# Mutating a nanobody against an HMA domain-containing protein

The target is an HMA domain-containing protein from Campylobacterales, possibly represented here by a single domain.

Target sequence: MIEAHDLERLSRYFTPIHHVPGRIRLRVDPAIQKESTETSLLDVESFIDKIPGIKSLKINKLVASLTIEYDKAIFPFSLWEDLLGRKNLEEVAARIDTLTKEIRARG

Starting nanobody: EVQLQASGGGLVQAGGSLRLSCAASRSLSDFRLMGWYRQAPGKQRELVASIRTLGTTKYPDSVKGRFAISRDNAENTVYLQMNSLKPEDTAVYYCNTRDFPGKDFWGQGTQVTVSS

Here is the predicted structure of the unmutated complex.
């Protein structure tokens, strides 16, 4: 289960550069790759594992960017916008739990 | 479909080194987890090294400090550097990837034999 405060804490490491339906490019705070008093790289990877609908992740360490391709029918554009903008995070967290249960039930 | 081609195995004396390679037929960006497993005759397959999407690695105590996993995203290849090899490291080594939906893909394996 994911909590809204976890979403808020972890989303602060990512700044949207460009977002179209199905594809996001993010700037990644370099602190995520160093020892952090607040968040470890493992915490971020565990967070990413919980988001349904991700199809691929491409990181470019040279420019500290992350490109995500996702299935907009599973995790829609507006839900990504709320997550990355830290808006309605209680609803975002609830929706993630619901979608995860639905995906597991389907098999 | 994903094809994984493992190579780099062989016969090596104890204390020696080998580097295994696993070439994937698709971009490594499609996988949330990549790793190496090994299986000796009569034993269960065991994890040797894994690397996650953002670079977190994991090793069992039996190889920690001796083995190192890495990847080259441009070549779609995952590597296992094996140093200070021991006869008990003798096994068939398999590379594995897991995509974001959670499906596992396996390579054919490459034999590593360590003699004294």
């Amino acid at each position: 289960m994911i909590e809204a405060h976890d979403l808020e804490r972890l989303s602060r490491y990512f700044t949207p550069i460009h977002h179209v339906p199905g594809r996001i490019r993010l700037r990644v705070d370099p602190a995520i790759q160093k020892e952090s008093t607040e968040t470890s790289l493992l915490d971020v990877e565990s967070f990413i594992d919980k988001i349904p609908g991700i199809k691929s992740l491409k990181i470019n360490k040279l420019v500290a960017s992350l490109t995500i391709e996702y299935d907009k029918a599973i995790f829609p554009f507006s839900l990504w916008e709320d997550l990355l903008g830290r808006k309605n995070l209680e609803e975002v967290a609830a929706r993630i739990d619901t979608l995860t249960k639905e995906i597991r039930a389907r098999g | 479909e994903v094809q994984l081609q493992a190579s780099g195995g062989g016969l090596v004396q104890a204390g020696g080194s080998l580097r295994l390679s696993c070439a994937a037929s698709r971009s490594l960006s499609d996988f949330r987890l990549m790793g190496w497993y090994r299986q000796a005759p009569g034993k269960q397959r065991e994890l040797v090294a894994s690397i996650r999407t953002l670079g977190t690695t994991k090793y069992p105590d039996s190889v920690k400090g001796r083995f190192a996993i890495s990847r080259d995203n441009a070549e779609n290849t995952v590597y296992l550097q094996m140093n200070s090899l021991k006869p008990e490291d003798t096994a068939v080594y398999y590379c594995n990837t897991r995509d974001f939906p959670g499906k596992d893909f396996w390579g054919q394996g490459t034999q590593v034999t360590v003699s004294s």

Numbering is sequential along each chain, not by an antibody scheme. The target site has a helical side, where Glu45 and Asp49 lie among Leu42, Val44 and Ile48, and a strand running from Lys55 to Ile59. Ile54, Lys61 and Leu66 complete it. The nanobody meets the helix mainly through CDR2, while CDR1 and CDR3 reach the strand. All structures and outcomes here are computed by a predictive model, and none is measured in an experiment.

## Arg52 to Tyr and Leu54 to Arg

In the starting CDR2, Arg52 forms salt bridges with target Glu45 and Asp49, and Leu54 rests against target Leu41, Glu45 and Ile48. With tyrosine and arginine in their respective places, predicted affinity decreases. The model cannot place the variant reliably; a charged side chain may suit the leucine's partly hydrophobic surroundings poorly.

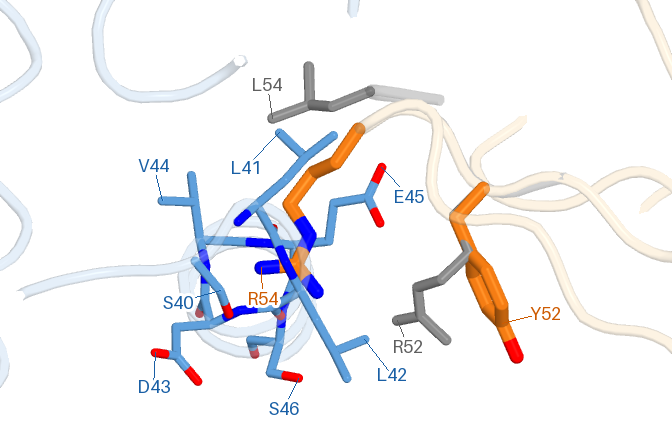
Leu54 to Arg and Arg52 to Tyr overlaid on the earlier pose near target Leu41 and Glu45, with old side chains gray, new ones orange and target residues blue. Only one of the repeated predictions is pictured each time, with dashes for its possible hydrogen bonds; the text counts only contacts that most of the models share.

## Ser29 to Tyr, Arg52 to Ser and Arg98 to Ile

Tyrosine replaces CDR1 Ser29, which pairs its backbone with target Leu57 and touches target Lys58. The salt-bridging Arg52 becomes serine, and CDR3 Arg98, which has no steady partner, becomes isoleucine. The variant ranks lower, and its binding geometry is uncertain. Serine may be a poor substitute beside the target's acidic pair, though no mutation is isolated.

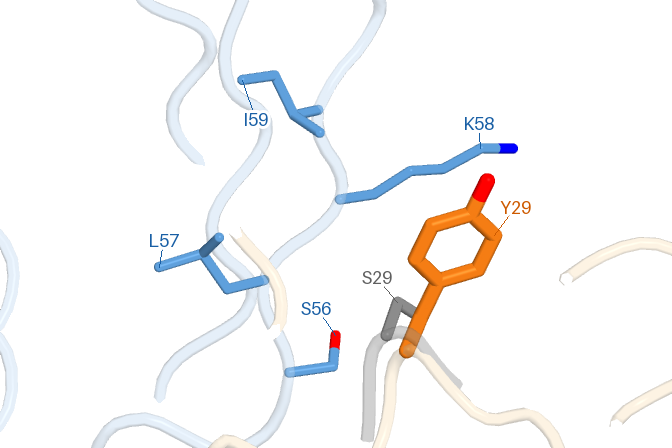
Ser29 to Tyr beside target Leu57 and Lys58.

## Arg52 to Leu, Thr53 to Ile and Thr56 to Arg

Leucine now replaces Arg52. Thr53, which touches target Leu57, becomes isoleucine, and Thr56, which touches target Leu42 and hydrogen-bonds to target Glu45, becomes arginine. Predicted binding is greatly reduced, and no dependable complex emerges. Removing polar partners of Glu45 at both binder positions 52 and 56 is a plausible cause.

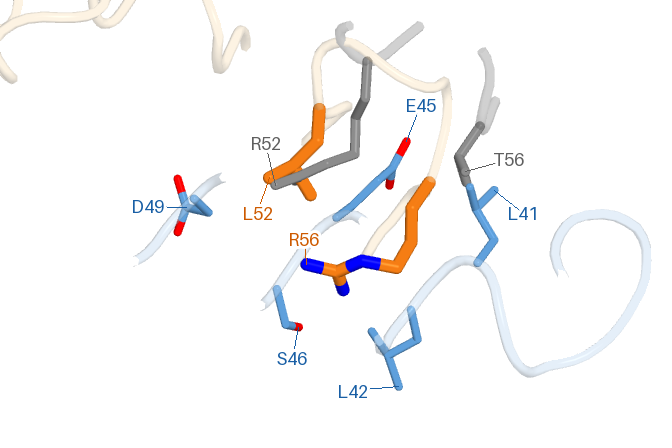
Thr56 to Arg and Arg52 to Leu near target Leu42, Glu45 and Asp49.

## Asp30 to Glu, Arg52 to Val and Leu54 to Ser

CDR1 Asp30, which only grazes target Lys55 and Ser56, lengthens to glutamate, while the helix-facing Arg52 and Leu54 shrink to valine and serine. By the model, this variant is far less likely to bind. Its placement is unresolved, perhaps because salt bridges and hydrophobic packing are given up together.

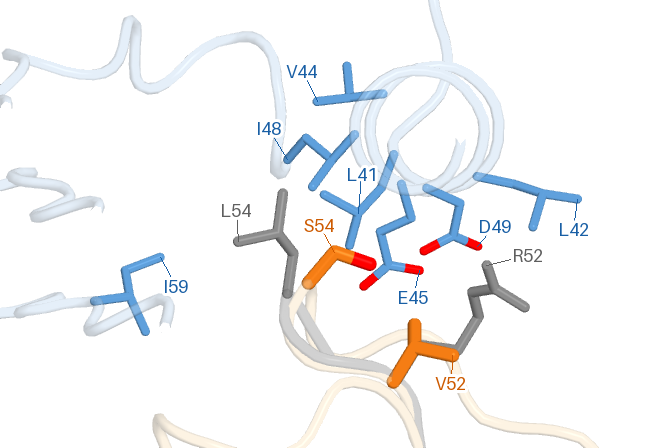
Leu54 to Ser and Arg52 to Val overlaid on the earlier pose near target Glu45, Ile48 and Asp49.

## Gly55 to Asn and Thr56 to Val

Both CDR2 residues hydrogen-bond to target Glu45, Gly55 through its backbone. When they become asparagine and valine, predicted affinity decreases sharply, with no trustworthy structure. Valine lacks threonine's hydroxyl, and asparagine may alter the turn, so the loop probably fits the glutamate less well.

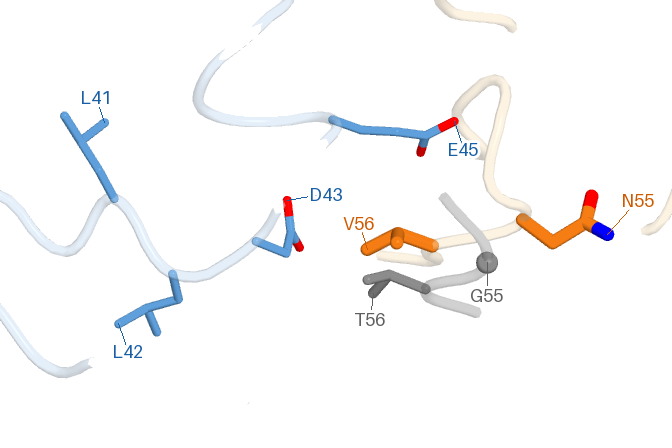
Thr56 to Val and Gly55 to Asn near target Leu42 and Glu45.

## Asp30 to Asn and Gly55 to Pro

Asparagine neutralizes Asp30 at the edge of the target strand, and proline replaces Gly55, the backbone partner of target Glu45. The design ranks far lower, leaving the starting nanobody as the current lead. No clear arrangement is predicted. Proline has no amide hydrogen and restricts the backbone, either of which could disturb CDR2.

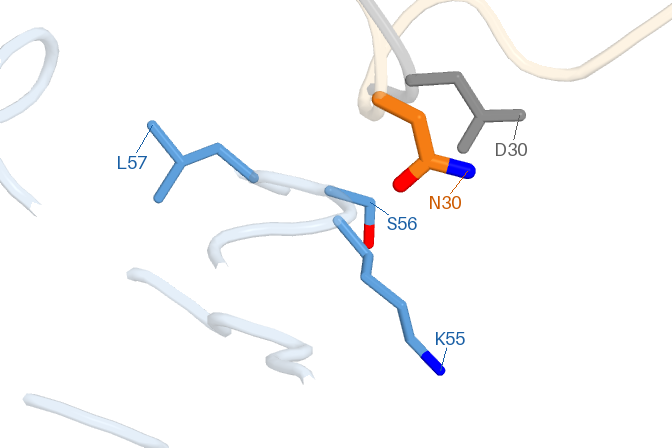
Asp30 to Asn overlaid on the earlier pose beside target Lys55 and Ser56.

## Arg52 to His, Thr53 to Phe and Gly55 to Asp

Histidine replaces Arg52 opposite the target's acidic pair, phenylalanine replaces Thr53 against target Leu57, and aspartate replaces Gly55 beside target Glu45. Predicted binding is improved, and all three mutations pass into the current lead.

His52 hydrogen-bonds to target Glu45 and Asp49, so the model does not require arginine here. Phe53 spreads across target Glu45, Ile48 and Leu57. Asp55 exchanges the glycine's backbone bond for a salt bridge with target Lys61, and binder Thr56 gains packing against Glu45. Broader packing and the new charge pair may both help, but their contributions cannot be separated.

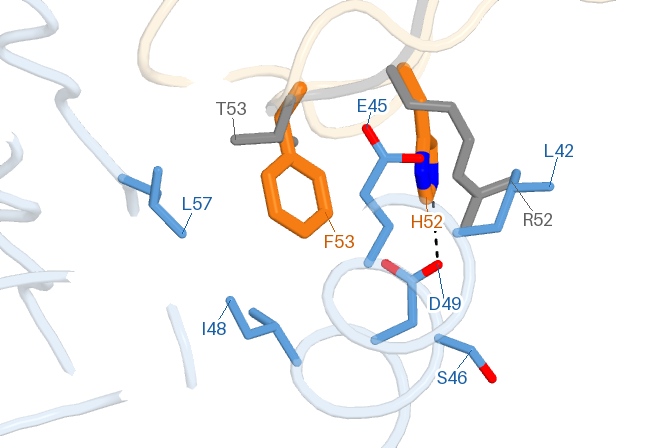
Thr53 to Phe and Arg52 to His near target Glu45, Ile48, Asp49 and Leu57.

## Leu54 to Asn and Phe100 to Leu

In the current lead, Leu54 contacts target Leu41, Val44, Glu45 and Ile59, while CDR3 Phe100 lies along target Ile54 to Leu57. Changing them to asparagine and leucine makes predicted affinity decrease steeply. The nanobody adopts a different pose, with Asn54 just brushing target Leu42 and Leu100 against target Ile2, Asp6, Leu10, Phe47 and Lys50. One or both original side chains probably help fix its orientation.

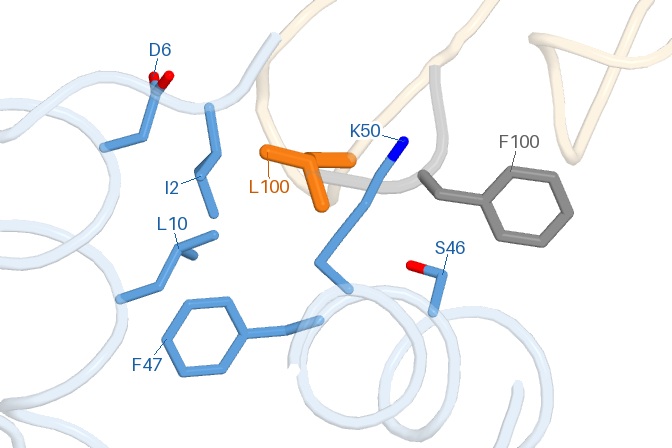
Phe100 to Leu near target Ile2, Leu10 and Phe47, with the old binder overlaid on the new pose.

## Asp30 to Tyr, Thr56 to Leu and Phe100 to Asn

The peripheral Asp30 becomes tyrosine, and the strand-facing Phe100 becomes asparagine. Leucine replaces Thr56, which contacts target Leu41 and Leu42 and hydrogen-bonds to target Glu45. The variant ranks far below the current lead and cannot be positioned with confidence. Losing the aromatic surface along the strand is one likely contributor.

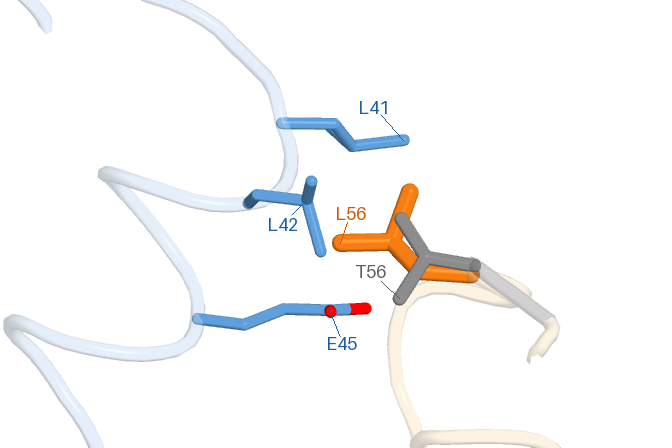
Thr56 to Leu overlaid on the earlier pose near target Leu41, Leu42 and Glu45.

## Ser29 to Asp, Phe53 to Trp and Phe100 to Ala

Along the target strand, Ser29 becomes aspartate and Phe100 becomes alanine, while Phe53, spanning target Ile48 and Leu57, grows to tryptophan. The model finds binding much less likely and offers no settled complex. Alanine may leave the strand uncovered, and tryptophan may crowd the space beside the helix.

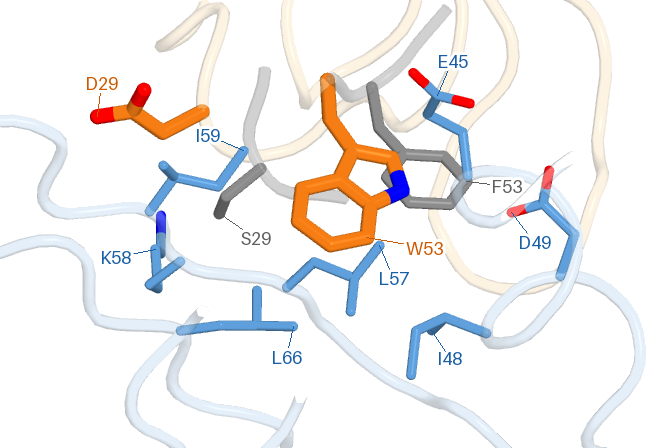
Phe53 to Trp and Ser29 to Asp near target Ile48, Leu57 and Lys58.

## Ser29 to Asn and Asp30 to Glu

These mutations stay within CDR1, where Ser29 pairs with the backbone of target Leu57 and Asp30 skims target Lys55 and Ser56. Predicted affinity increases, and both are carried forward.

Asn29 keeps the backbone hydrogen bond and the contact with target Lys58, and adds packing against Leu57. Glu30 remains marginal. A closer fit to the strand could explain the gain, although neither mutation is tested alone.

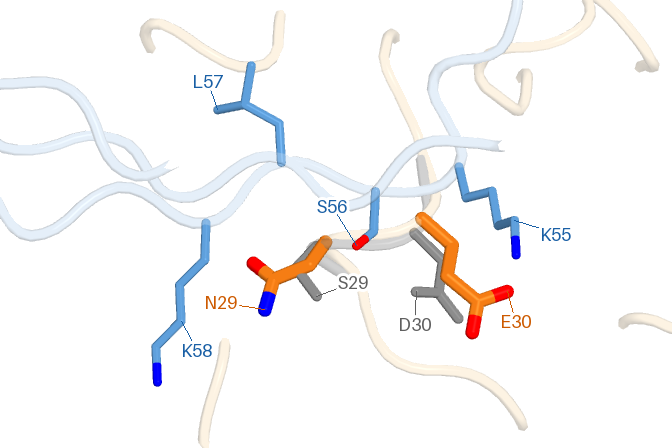
Ser29 to Asn and Asp30 to Glu along target Lys55 to Lys58.

## Leu54 to Ile, Lys58 to Arg and Phe100 to Tyr

Leu54, lodged among target Leu41, Val44, Glu45 and Ile59, becomes its isomer. The binder's Lys58, without a stable contact, becomes arginine, and Phe100, against target Ile54, Ser56 and Leu57, gains a hydroxyl. Predicted binding is strongly reduced, and the docking is uncertain. Since all three mutations are conservative, exact shape may matter at binder position 54, 100 or both.

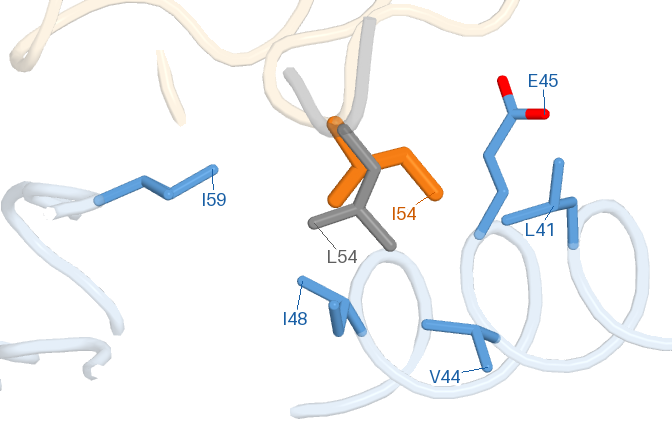
Leu54 to Ile among target Leu41, Val44, Glu45 and Ile59.

## Phe53 to Glu, Thr57 to Tyr and Phe100 to Leu

Glutamate replaces Phe53 against target Glu45, Ile48 and Leu57. Binder Thr57, with no persistent contact, becomes tyrosine, and Phe100 on the strand becomes leucine. The design ranks much lower and yields no reliable interface. The new carboxylate may be repelled by Glu45, compounding the loss of aromatic packing.

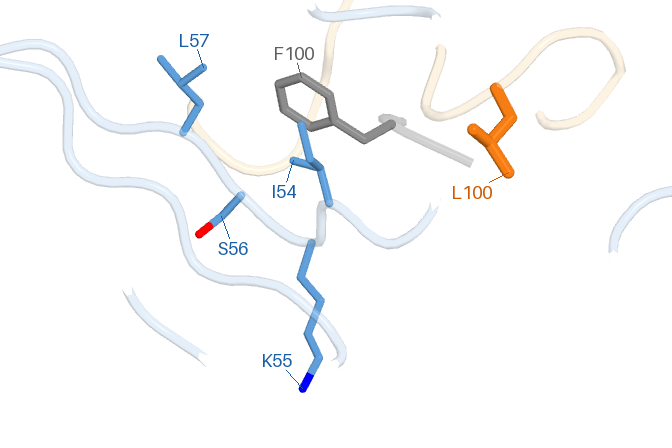
Phe100 to Leu overlaid on the earlier pose along target Ile54 to Leu57.

## His52 to Thr, Phe53 to Val and Thr56 to Leu

His52, bonded to target Glu45 and Asp49, becomes threonine. Phe53, bridging helix and strand, becomes valine, and Thr56, another hydrogen-bond partner of Glu45, becomes leucine. By the model, the variant is more likely to bind, and it becomes the current lead.

Thr52 hydrogen-bonds to target Glu45, Leu56 leans on the same residue, and Val53 touches only target Leu57. The unchanged CDR1 Arg32 gains a salt bridge with Glu45, a hydrogen bond to its backbone and packing against target Ile48, while losing packing against target Asp49. Binder Leu54 loses its backbone bond to Glu45, and Phe100 its contact with Leu57. Smaller residues at binder positions 52 and 53 may give Arg32 room to engage the helix, outweighing these losses.

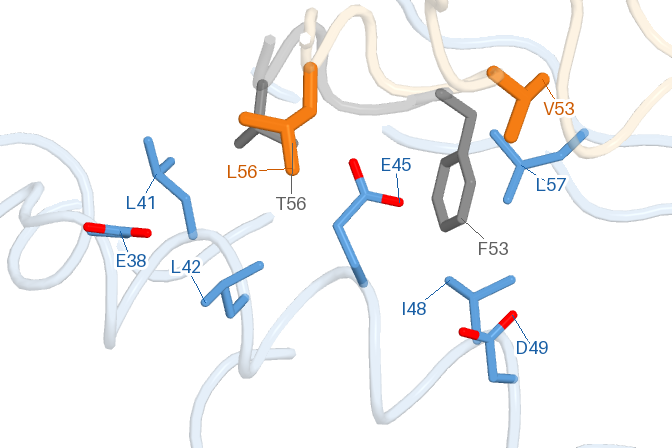
Phe53 to Val and Thr56 to Leu near target Glu45, Ile48 and Leu57.

## Glu30 to Asp, Leu54 to Tyr and Phe100 to Tyr

The marginal Glu30 reverts to aspartate. Tyrosine replaces both Leu54, now against target Val44, Glu45 and Leu57, and Phe100, against target Ile54, Lys55 and Ser56. Predicted affinity decreases greatly, with no convincing placement. A larger side chain ending in a hydroxyl may fit poorly at either packing site.

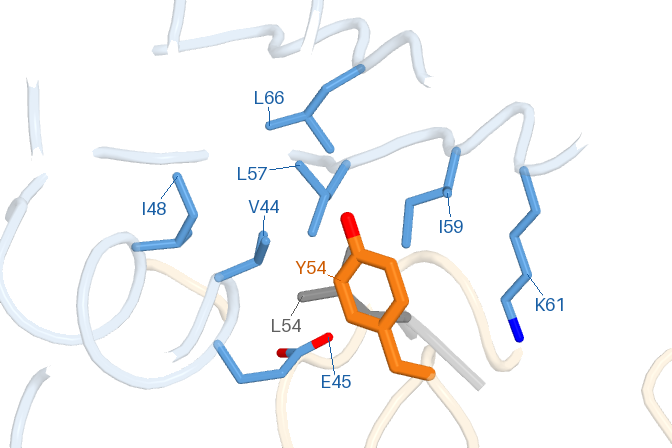
Leu54 to Tyr near target Val44, Glu45, Leu57 and Ile59.

## Val53 to Leu and Asp55 to Glu

Val53 touches target Leu57, and Asp55 both rests against target Lys61 and forms a salt bridge with it. With each enlarged by one carbon, the design ranks far lower.

Leu53 still meets Leu57 and Glu55 keeps the salt bridge, though not the packing. Binder Leu54 and Leu56 gain contact with target Leu41, and Leu56 also with target Leu42. Arg32, however, loses its bonds to target Glu45 and its contact with target Ile48. The longer side chains may shift the interface enough to displace this arginine.

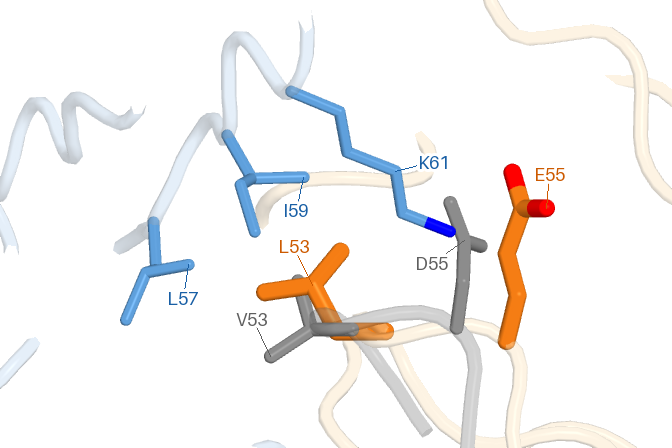
Val53 to Leu and Asp55 to Glu beside target Leu57, Ile59 and Lys61.

## Asn29 to Glu, Leu54 to Arg and Phe100 to Ile

Glutamate replaces Asn29 against target Leu57 and Lys58, arginine replaces Leu54 between helix and strand, and isoleucine replaces the strand-facing Phe100. Predicted binding is severely reduced, and the complex is poorly defined. Charge near target Val44 and Leu57 may be unfavorable, as may removal of the CDR3 ring.

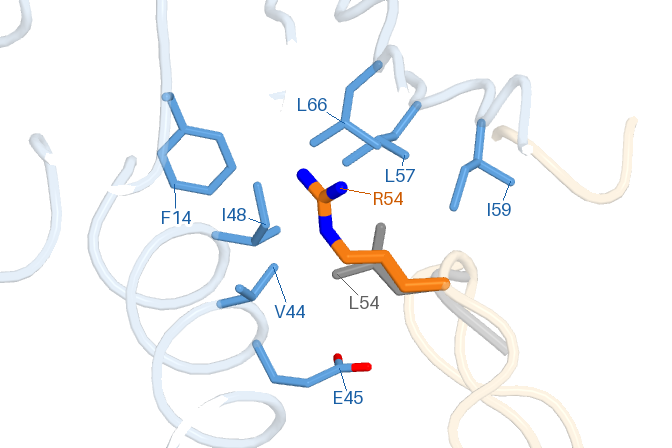
Leu54 to Arg overlaid on the earlier pose near target Val44, Ile48 and Leu57.

## The resulting design

The best design ranks far above the starting nanobody. It carries Asn29 and Glu30 in CDR1, and Thr52, Val53, Asp55 and Leu56 in CDR2, and its interface is predicted with confidence.

Final sequence: EVQLQASGGGLVQAGGSLRLSCAASRSLNEFRLMGWYRQAPGKQRELVASITVLDLTKYPDSVKGRFAISRDNAENTVYLQMNSLKPEDTAVYYCNTRDFPGKDFWGQGTQVTVSS

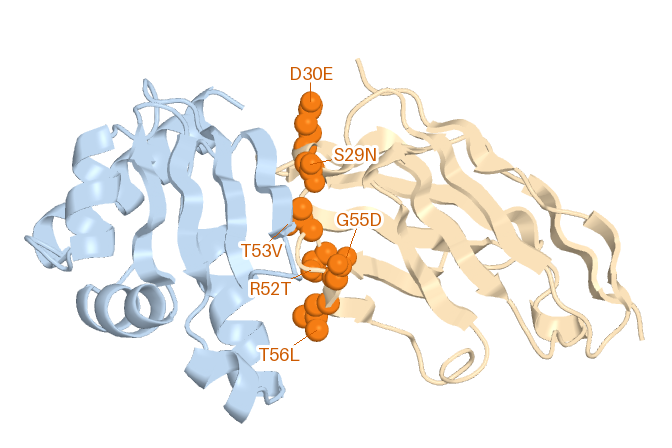
The final complex, with the target pale blue, the binder pale orange and side chains that differ from the start as orange spheres.

## What the target wants from a binder

The predictions favor a binder that engages helix and strand together. At the helix, they favor Arg32 reaching target Glu45, Asp49 and Ile48, supported by a compact hydrogen-bonding Thr52 and a small hydrophobic Val53. Leu56 is accepted in that combination, and the short acidic Asp55 complements target Lys61. At the strand, they favor Asn29 pairing with the backbone of target Leu57, while binder position 30 makes little contact.

Binder Leu54 and Phe100 appear to be the hydrophobic anchors: every variant replacing either ranks lower, although always alongside other mutations. The predictions therefore favor keeping both, and avoiding charge at binder positions 53 and 54, proline at 55, and joint lengthening of 53 and 55 that may draw Arg32 away from the helix.